# Refining a nanobody against an iron-molybdenum cofactor biosynthesis domain

The surface this nanobody covers is made of several strands, their neighboring loops and the beginning of a helix, with both hydrophobic and charged side chains. It belongs to a dinitrogenase iron-molybdenum cofactor biosynthesis domain-containing protein from Desulfosporosinus.

Target sequence: MAKKIAIPTNGEVLDAHFGRAAAFTVFEIEGQTARLVEVLSTVGLQHQHEGLANMFKNKGVEVLVCGGIGGGMINGLNAVGLQVVSGASGRVADVAQAYAEGKVVSTGSVCQHDHGHDHGHDHGHSCH

Starting nanobody: EVQLVESGGGLVQAGGSLRLSCVASGIISIGGLMAWYRQPPGNERDWVATILEGMEGYADSVKGRFTVSRDNAKNTLYLQMNSLEPEDTATYYCWDNANNIWGQGTLVTVSS

Predicted complex (target, then binder):
């Protein structure tokens, strides 16, 4: 079964402001290839981790690949079984392909609050 | 400031073809995410096709029949629709992600 990932999108690049992203581009990962399979609109769901989490769950998204993300949002996504890979940046197509090739590593970047603090510290910066 | 205008809709017999155009006024990202959605009568707006740089994505219901493309010189997104079926009847909307704007829609009616 192919894994589905979502990437917050602003034009051609990953939207560093996950909570304000107008869309998520959904890719299906088969082997080492990412295929674009849907674009999800977030109208009315910005900063609403329960609404976003339900949207992802209903579409079968398993992984969010994002830049920075707030601890409350991570908690909401994890509560519905979604994995969060944070610290990604660059062109959405490149991020998706890098994920498919196993080259994307979560860095734990969060806005103000971090679910599962590595050492009990934020790394100091808002993603707003 | 940026506006999208769809055209090319109309009445077509099942099995026929149409090409929709979406012309942008103003600045859009050359490789940015743009998409076609459609809203069948009495239903919600559904994703149809997307272009993002050189990548194309299609809903399962249109794969193999529809092709999205863009002409950056003309600021235009296209949807070529072949082998049309009555179930393709809908208002088709163009959407630009970076500006988060929609066009007014163009109606496609496919008769049997």
């Amino acid at each position: 079964m192919a894994k589905k990932i979502a990437i917050p999108t602003n034009g051609e690049v990953l939207d560093a402001h996950f909570g304000r992203a107008a869309a998520f581009t959904v890719f299906e990962i088969e082997g080492q290839t990412a295929r674009l399979v849907e674009v999800l609109s977030t109208v009315g769901l910005q900063h609403q981790h329960e609404g976003l989490a339900n949207m992802f769950k209903n579409k079968g998204v398993e992984v969010l690949v994002c830049g920075g993300i707030g601890g409350g949002m991570i908690n909401g996504l994890n509560a519905v079984g979604l994995q969060v890979v944070s610290g990604a940046s660059g062109r959405v197509a490149d991020v998706a392909q890098a994920y498919a090739e196993g080259k994307v590593v979560s860095t734990g970047s969060v806005c103000q609050h971090d679910h599962g603090h590595d050492h009990g510290h934020d790394h100091g910066h808002s993603c707003h | 400031e940026v506006q999208l205008v769809e055209s090319g809709g109309g009445l077509v017999q099942a099995g026929g073809s149409l090409r929709l155009s979406c012309v942008a006024s103003g600045i859009i990202s050359i490789g940015g995410l743009m998409a076609w959605y459609r809203q069948p009568p009495g239903n919600e707006r559904d994703w149809v096709a997307t272009i993002l740089e050189g990548m194309e994505g299609y809903a399962d219901s249109v794969k193999g029949r529809f092709t999205v493309s863009r002409d950056n010189a003309k600021n235009t997104l296209y949807l070529q629709m072949n082998s049309l079926e009555p179930e393709d009847t809908a208002t088709y909307y163009c959407w630009d992600n970076a500006n988060n704007i929609w066009g007014q829609g163009t109606l496609v009616t496919v008769s049997s």

All structures and effects here are computed, and none has been confirmed by experiment. Residues are numbered sequentially along each chain, without an antibody numbering scheme. Every candidate is made from, and compared with, the current lead, initially the starting nanobody.

## 1. S29I, G32A and M55Q

Together, S29I, G32A and M55Q are predicted to destabilize the complex severely. In the lead, Ser29 of CDR1 hydrogen-bonds to target Glu12, Gly32 grazes target Gly11 and Glu12, and Met55 of CDR2 rests against target Phe27 and Ala93. The changes remove a hydroxyl, add bulk and make a hydrophobic side chain polar. The candidate cannot be placed reliably, and no single cause stands out.

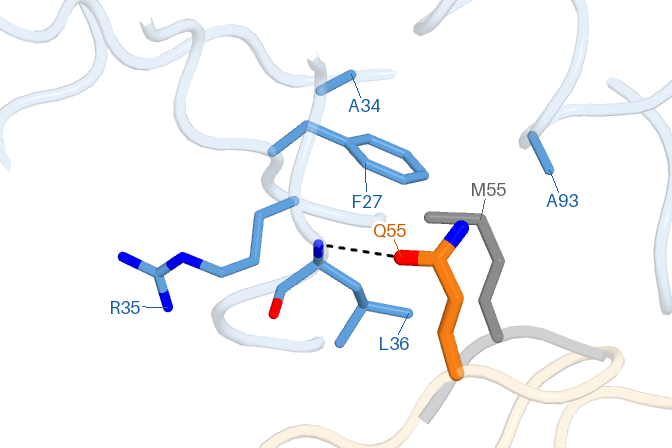
M55Q near target Phe27, Leu36 and Ala93, with the old side chain gray, the new one orange and target residues blue. Throughout, dashed lines are the polar contacts of just the one model drawn; only those that persist from model to model count as bonds in the text.

## 2. E53P and G57M

The CDR2 pair E53P and G57M scores far below the lead. Binder Glu53 forms a salt bridge with target Arg91, although it also lies near the like-charged Glu12, while binder Gly57 just brushes target Leu36. Proline gives up the charge and restricts the backbone, and methionine needs much more room. With no dependable pose, either could be responsible.

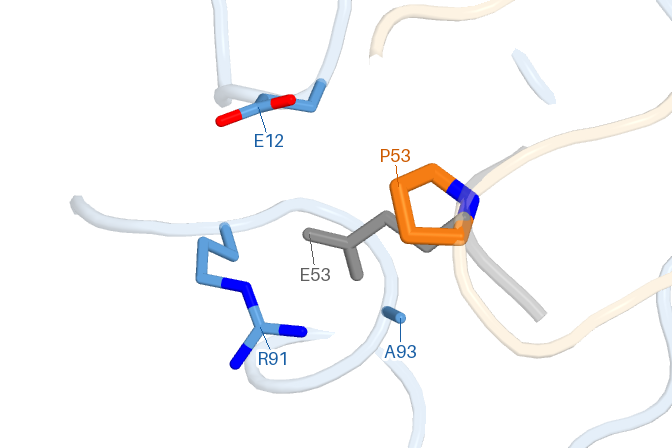
E53P, laid onto the earlier design's pose, near target Glu12, Arg91 and Ala93.

## 3. G32N and N100S

With G32N and N100S, the modelled interaction gets much weaker. Asn100 of CDR3 lies against target Ala22 in the lead, and serine may be too short to reach it. Asparagine at binder position 32 could crowd the target's Gly11 loop. Both ideas are tentative because the binding mode is unresolved.

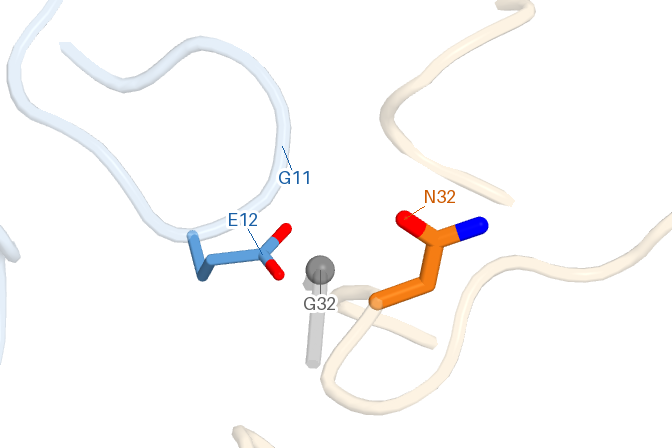
G32N beside target Gly11 and Glu12.

## 4. G57Y

G57Y alone ranks far worse, with no trustworthy placement on the target. Glycine's glancing contact with target Leu36 might suggest space to fill, but an aromatic ring is probably more than this spot accommodates.

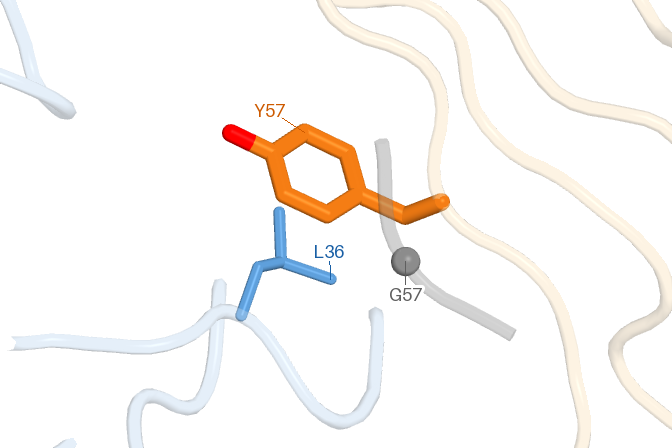
G57Y beside target Leu36.

## 5. T50I, L52W and G57L

Combining T50I, L52W and G57L is predicted to destabilize the complex greatly. In the lead, binder Thr50 meets target Leu36 and Val39, and binder Leu52 sits among target Glu12, Leu36 and Val92. Enlarging three CDR2 residues around Leu36 may overfill the area, but the uncertain pose leaves their individual effects open.

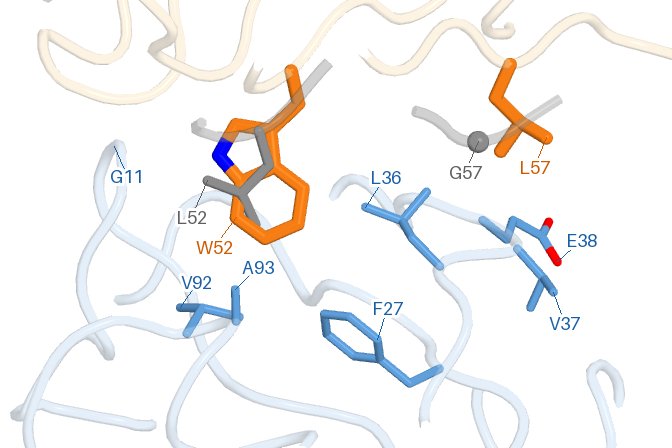
L52W and G57L near target Phe27, Leu36, Val37, Glu38 and Val92.

## 6. G57L and N97T

The candidate carrying G57L and N97T scores far below the lead. Asn97 of CDR3 hydrogen-bonds to the backbone of target Thr9 and Gly11, which the shorter threonine may be unable to do. Leucine also adds bulk at binder position 57, and no reliable structure emerges to distinguish these explanations.

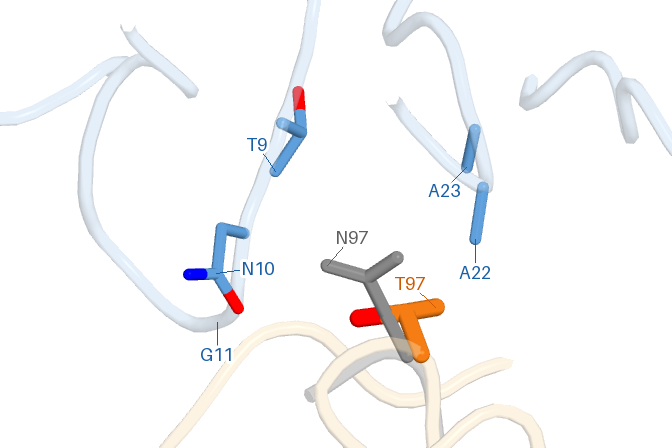
N97T, laid onto the earlier design's pose, near target Thr9, Asn10 and Gly11.

## 7. I30P and G31D

I30P and G31D in CDR1 are predicted to stabilize the complex, and this candidate becomes the current lead. Where Gly31 only skimmed target Glu12, Asp31 leans against it and forms a salt bridge with target Arg91. Neither isoleucine nor proline at position 30 makes steady target contact, although proline could stiffen the loop. The gain belongs to the pair.

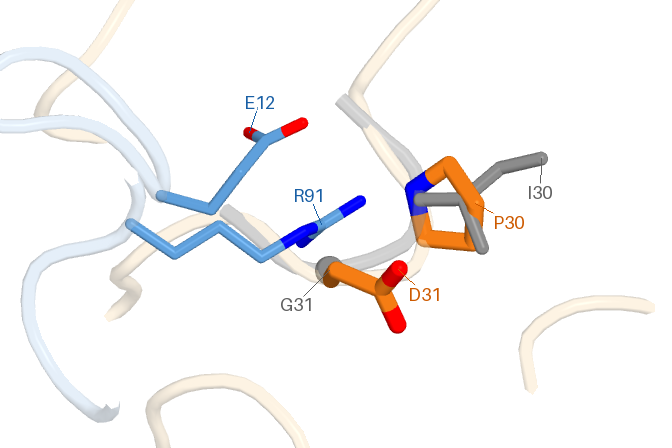
G31D and I30P with target Glu12 and Arg91.

## 8. L33I

After L33I, the modelled interaction gets much weaker and the pose becomes uncertain. Leu33 of CDR1 nestles against target Thr9 and Val39 and shares a backbone-to-backbone hydrogen bond with target Gly11. Isoleucine is the same size but branches nearer the backbone, which may disturb that arrangement.

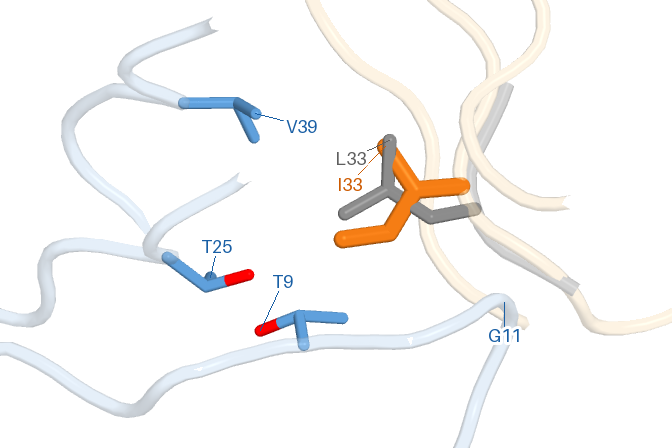
L33I among target Thr9, Gly11, Thr25 and Val39.

## 9. E53Y and W95K

E53Y with W95K ranks far worse. Tyrosine cannot keep the salt bridge to target Arg91, and lysine replaces the broad CDR3 ring covering target Ala22 and Ala23 with a flexible, charged chain. Either loss could matter, and the candidate has no convincing pose.

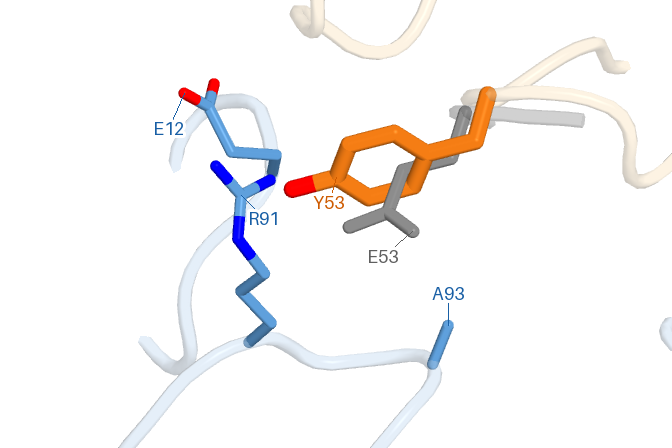
E53Y, laid onto the earlier design's pose, near target Glu12, Arg91 and Ala93.

## 10. S29V, D31S and G57L

The combination S29V, D31S and G57L scores far below the lead. Binder Val29 touches target Glu12 without the former hydrogen bond, and Ser31 loses the salt bridge to target Arg91. Leu57 spreads over target Leu36, Val37 and Glu38, but framework Trp47 loses contact with the latter two, and framework Tyr37 loses its hydrogen bond to the target Val39 backbone. Binder Glu53 also ends up near target Glu12's negative charge. Leucine's new contacts may come at the framework's expense.

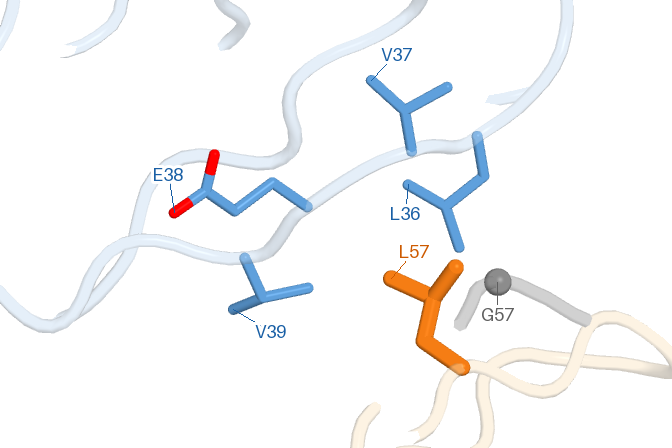
G57L along target Leu36, Val37, Glu38 and Val39.

## 11. E53Y

On its own, E53Y is predicted to destabilize the complex strongly. Tyrosine lies against target Arg91 and hydrogen-bonds to it, but the salt bridge is gone. A neutral contact appears to be a poor substitute for charge pairing here.

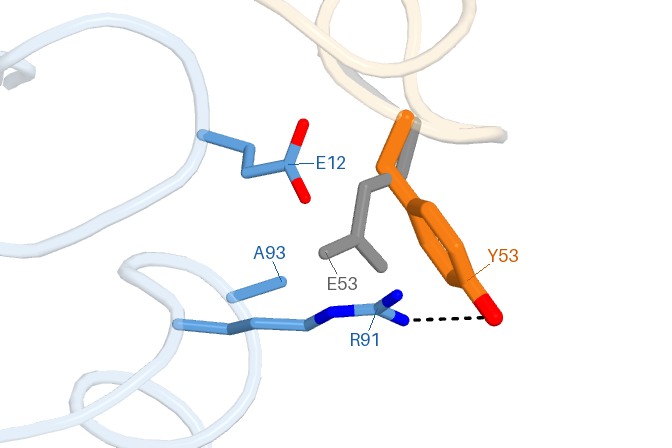
E53Y near target Glu12, Arg91 and Ala93.

## 12. L52I, M55Q and A98G

With L52I, M55Q and A98G, the design ranks far worse. Binder Ile52 keeps target Glu12 and Val92 but loses Leu36, while Gln55 leaves target Phe27 and Ala93 for Leu36. Position 98 in CDR3 remains marginal to the interface. Binder Glu53 gains contact with target Arg91, but binder Asn97 and Asn100 lose their packing against target Thr9 and Ala22, respectively. Reduced hydrophobic coverage is a plausible cause, though no change is isolated.

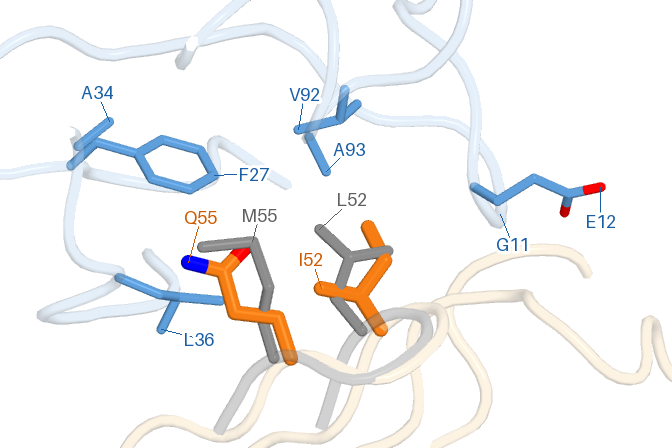
L52I and M55Q near target Glu12, Phe27, Leu36, Val92 and Ala93.

## 13. L33Q

L33Q scores above the lead and replaces it. Glutamine keeps the backbone bond to target Gly11 and the contact with Val39, trading contact with Thr9 for a hydrogen bond to Thr25. Like leucine, it is unbranched next to the backbone, and its amide suits a threonine hydroxyl. Elsewhere, binder Tyr37 meets target Ser41 and binder Glu53 settles against target Arg91, although binder Asp31 now sits near the like charge of target Glu12.

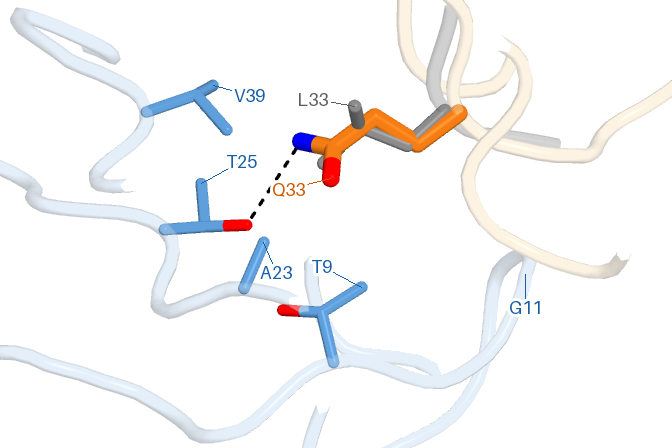
L33Q among target Thr9, Gly11, Thr25 and Val39.

## 14. G32V

G32V makes the modelled interaction weaker. Valine, like glycine, scarcely reaches target Gly11 and Glu12. However, binder Ser29 loses its hydrogen bond to Glu12, and binder Glu53 loses its packing against target Arg91. The added side chain may shift the loop without offering anything in return.

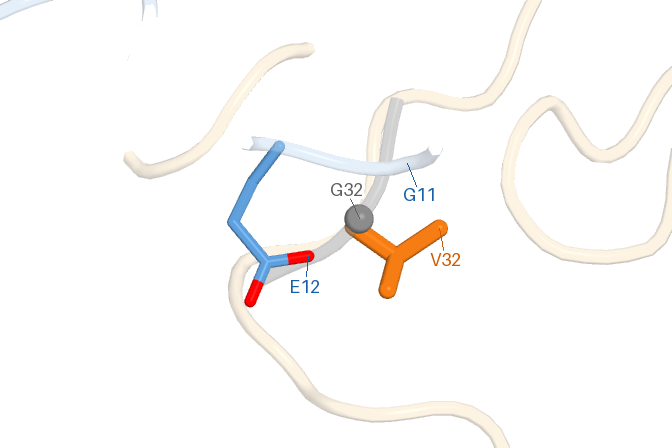
G32V beside target Gly11 and Glu12.

## 15. Q33L, T50I and G57A

Q33L, T50I and G57A together rank better, giving a new lead. The restored Leu33 contacts target Thr9 and Thr25 and keeps the Gly11 backbone bond. Binder Ile50 adds target Glu38 to its contacts with Leu36 and Val39, and Ala57 fits against target Leu36 and Val37. Binder Asp31 no longer has the close like-charge encounter with target Glu12, while binder Tyr37 loses its links to target Val39 and Ser41.

Modest hydrophobic growth seems to suit this strand. The result does not show that leucine itself beats glutamine at position 33.

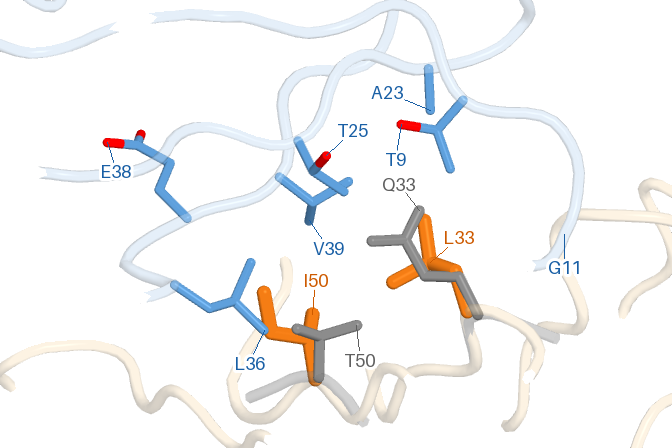
Q33L and T50I with target Thr9, Thr25, Leu36, Glu38 and Val39.

## 16. E53Y and A57N

The pair E53Y and A57N scores far below the lead. Binder Tyr53 hydrogen-bonds to the target Glu12 backbone and touches Glu12, Arg91 and Ala93, while Asn57 hydrogen-bonds to the backbone of target Leu36 and Val37. Binder Trp95 gains target Val39, and binder Leu52 loses target Glu12. Despite the new bonds, the missing Glu53 salt bridge probably matters, as candidate 11 suggests. Asparagine's own effect is unknown.

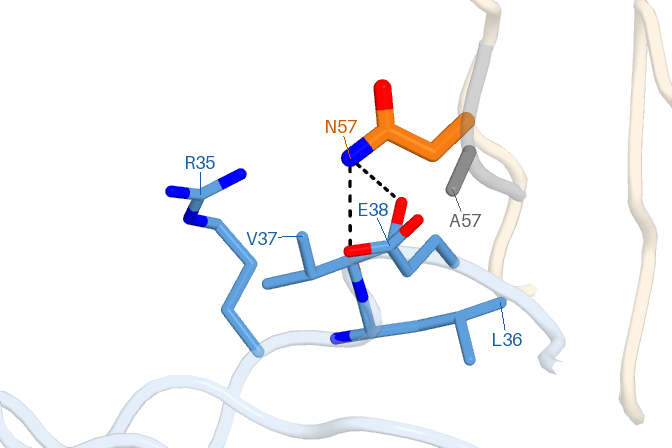
A57N along target Arg35, Leu36, Val37 and Glu38.

## 17. D31G

D31G ranks about level with the lead, which is retained. Glycine gives up the salt bridge to target Arg91 and only grazes Glu12, so that bridge appears dispensable here. Pro30 may have contributed to the gain in candidate 7, but it is never tested alone.

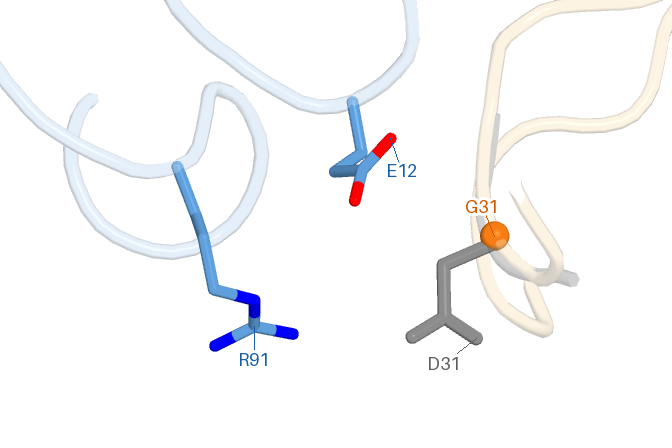
D31G near target Glu12 and Arg91.

## The resulting design

Candidate 15 is best overall. It carries I30P, G31D, T50I and G57A, has a confidently modelled interface and scores far above the starting nanobody.

Final sequence: EVQLVESGGGLVQAGGSLRLSCVASGIISPDGLMAWYRQPPGNERDWVAIILEGMEAYADSVKGRFTVSRDNAKNTLYLQMNSLEPEDTATYYCWDNANNIWGQGTLVTVSS

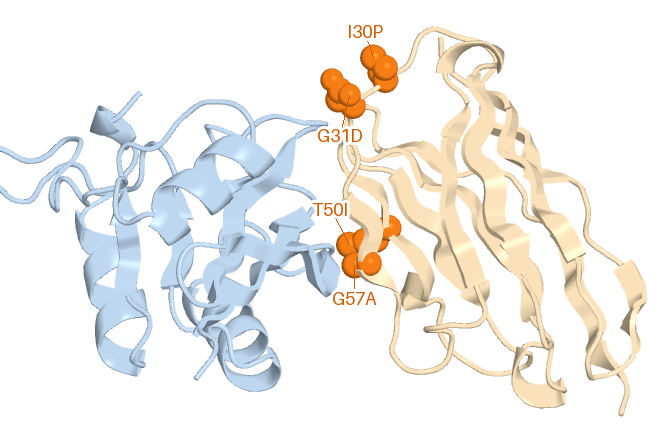
The final complex, with the target pale blue, the binder pale orange and side chains that differ from the start as orange spheres.

## What the predictions favor

Along target Leu36 to Val39, the predictions favor hydrophobic side chains of measured size: binder Ile50 and Ala57 beside framework Trp47. Binder Leu52 and Met55 extend this coverage to target Val92, Phe27 and Ala93, and binder Trp95 covers target Ala23, though none of these is tested singly.

Target Arg91 favors a negative partner at binder position 53, whereas the charge at 31 appears optional. The target's Gly11 and Glu12 loop is held by hydrogen bonds from binder Ser29, Asn97 and the backbone of position 33, where leucine or glutamine fits.

The predictions argue against isoleucine at binder position 33, tyrosine at 53 and replacing Gly32. Every candidate with something larger than alanine at 57 also scores poorly, even when that residue adds contacts.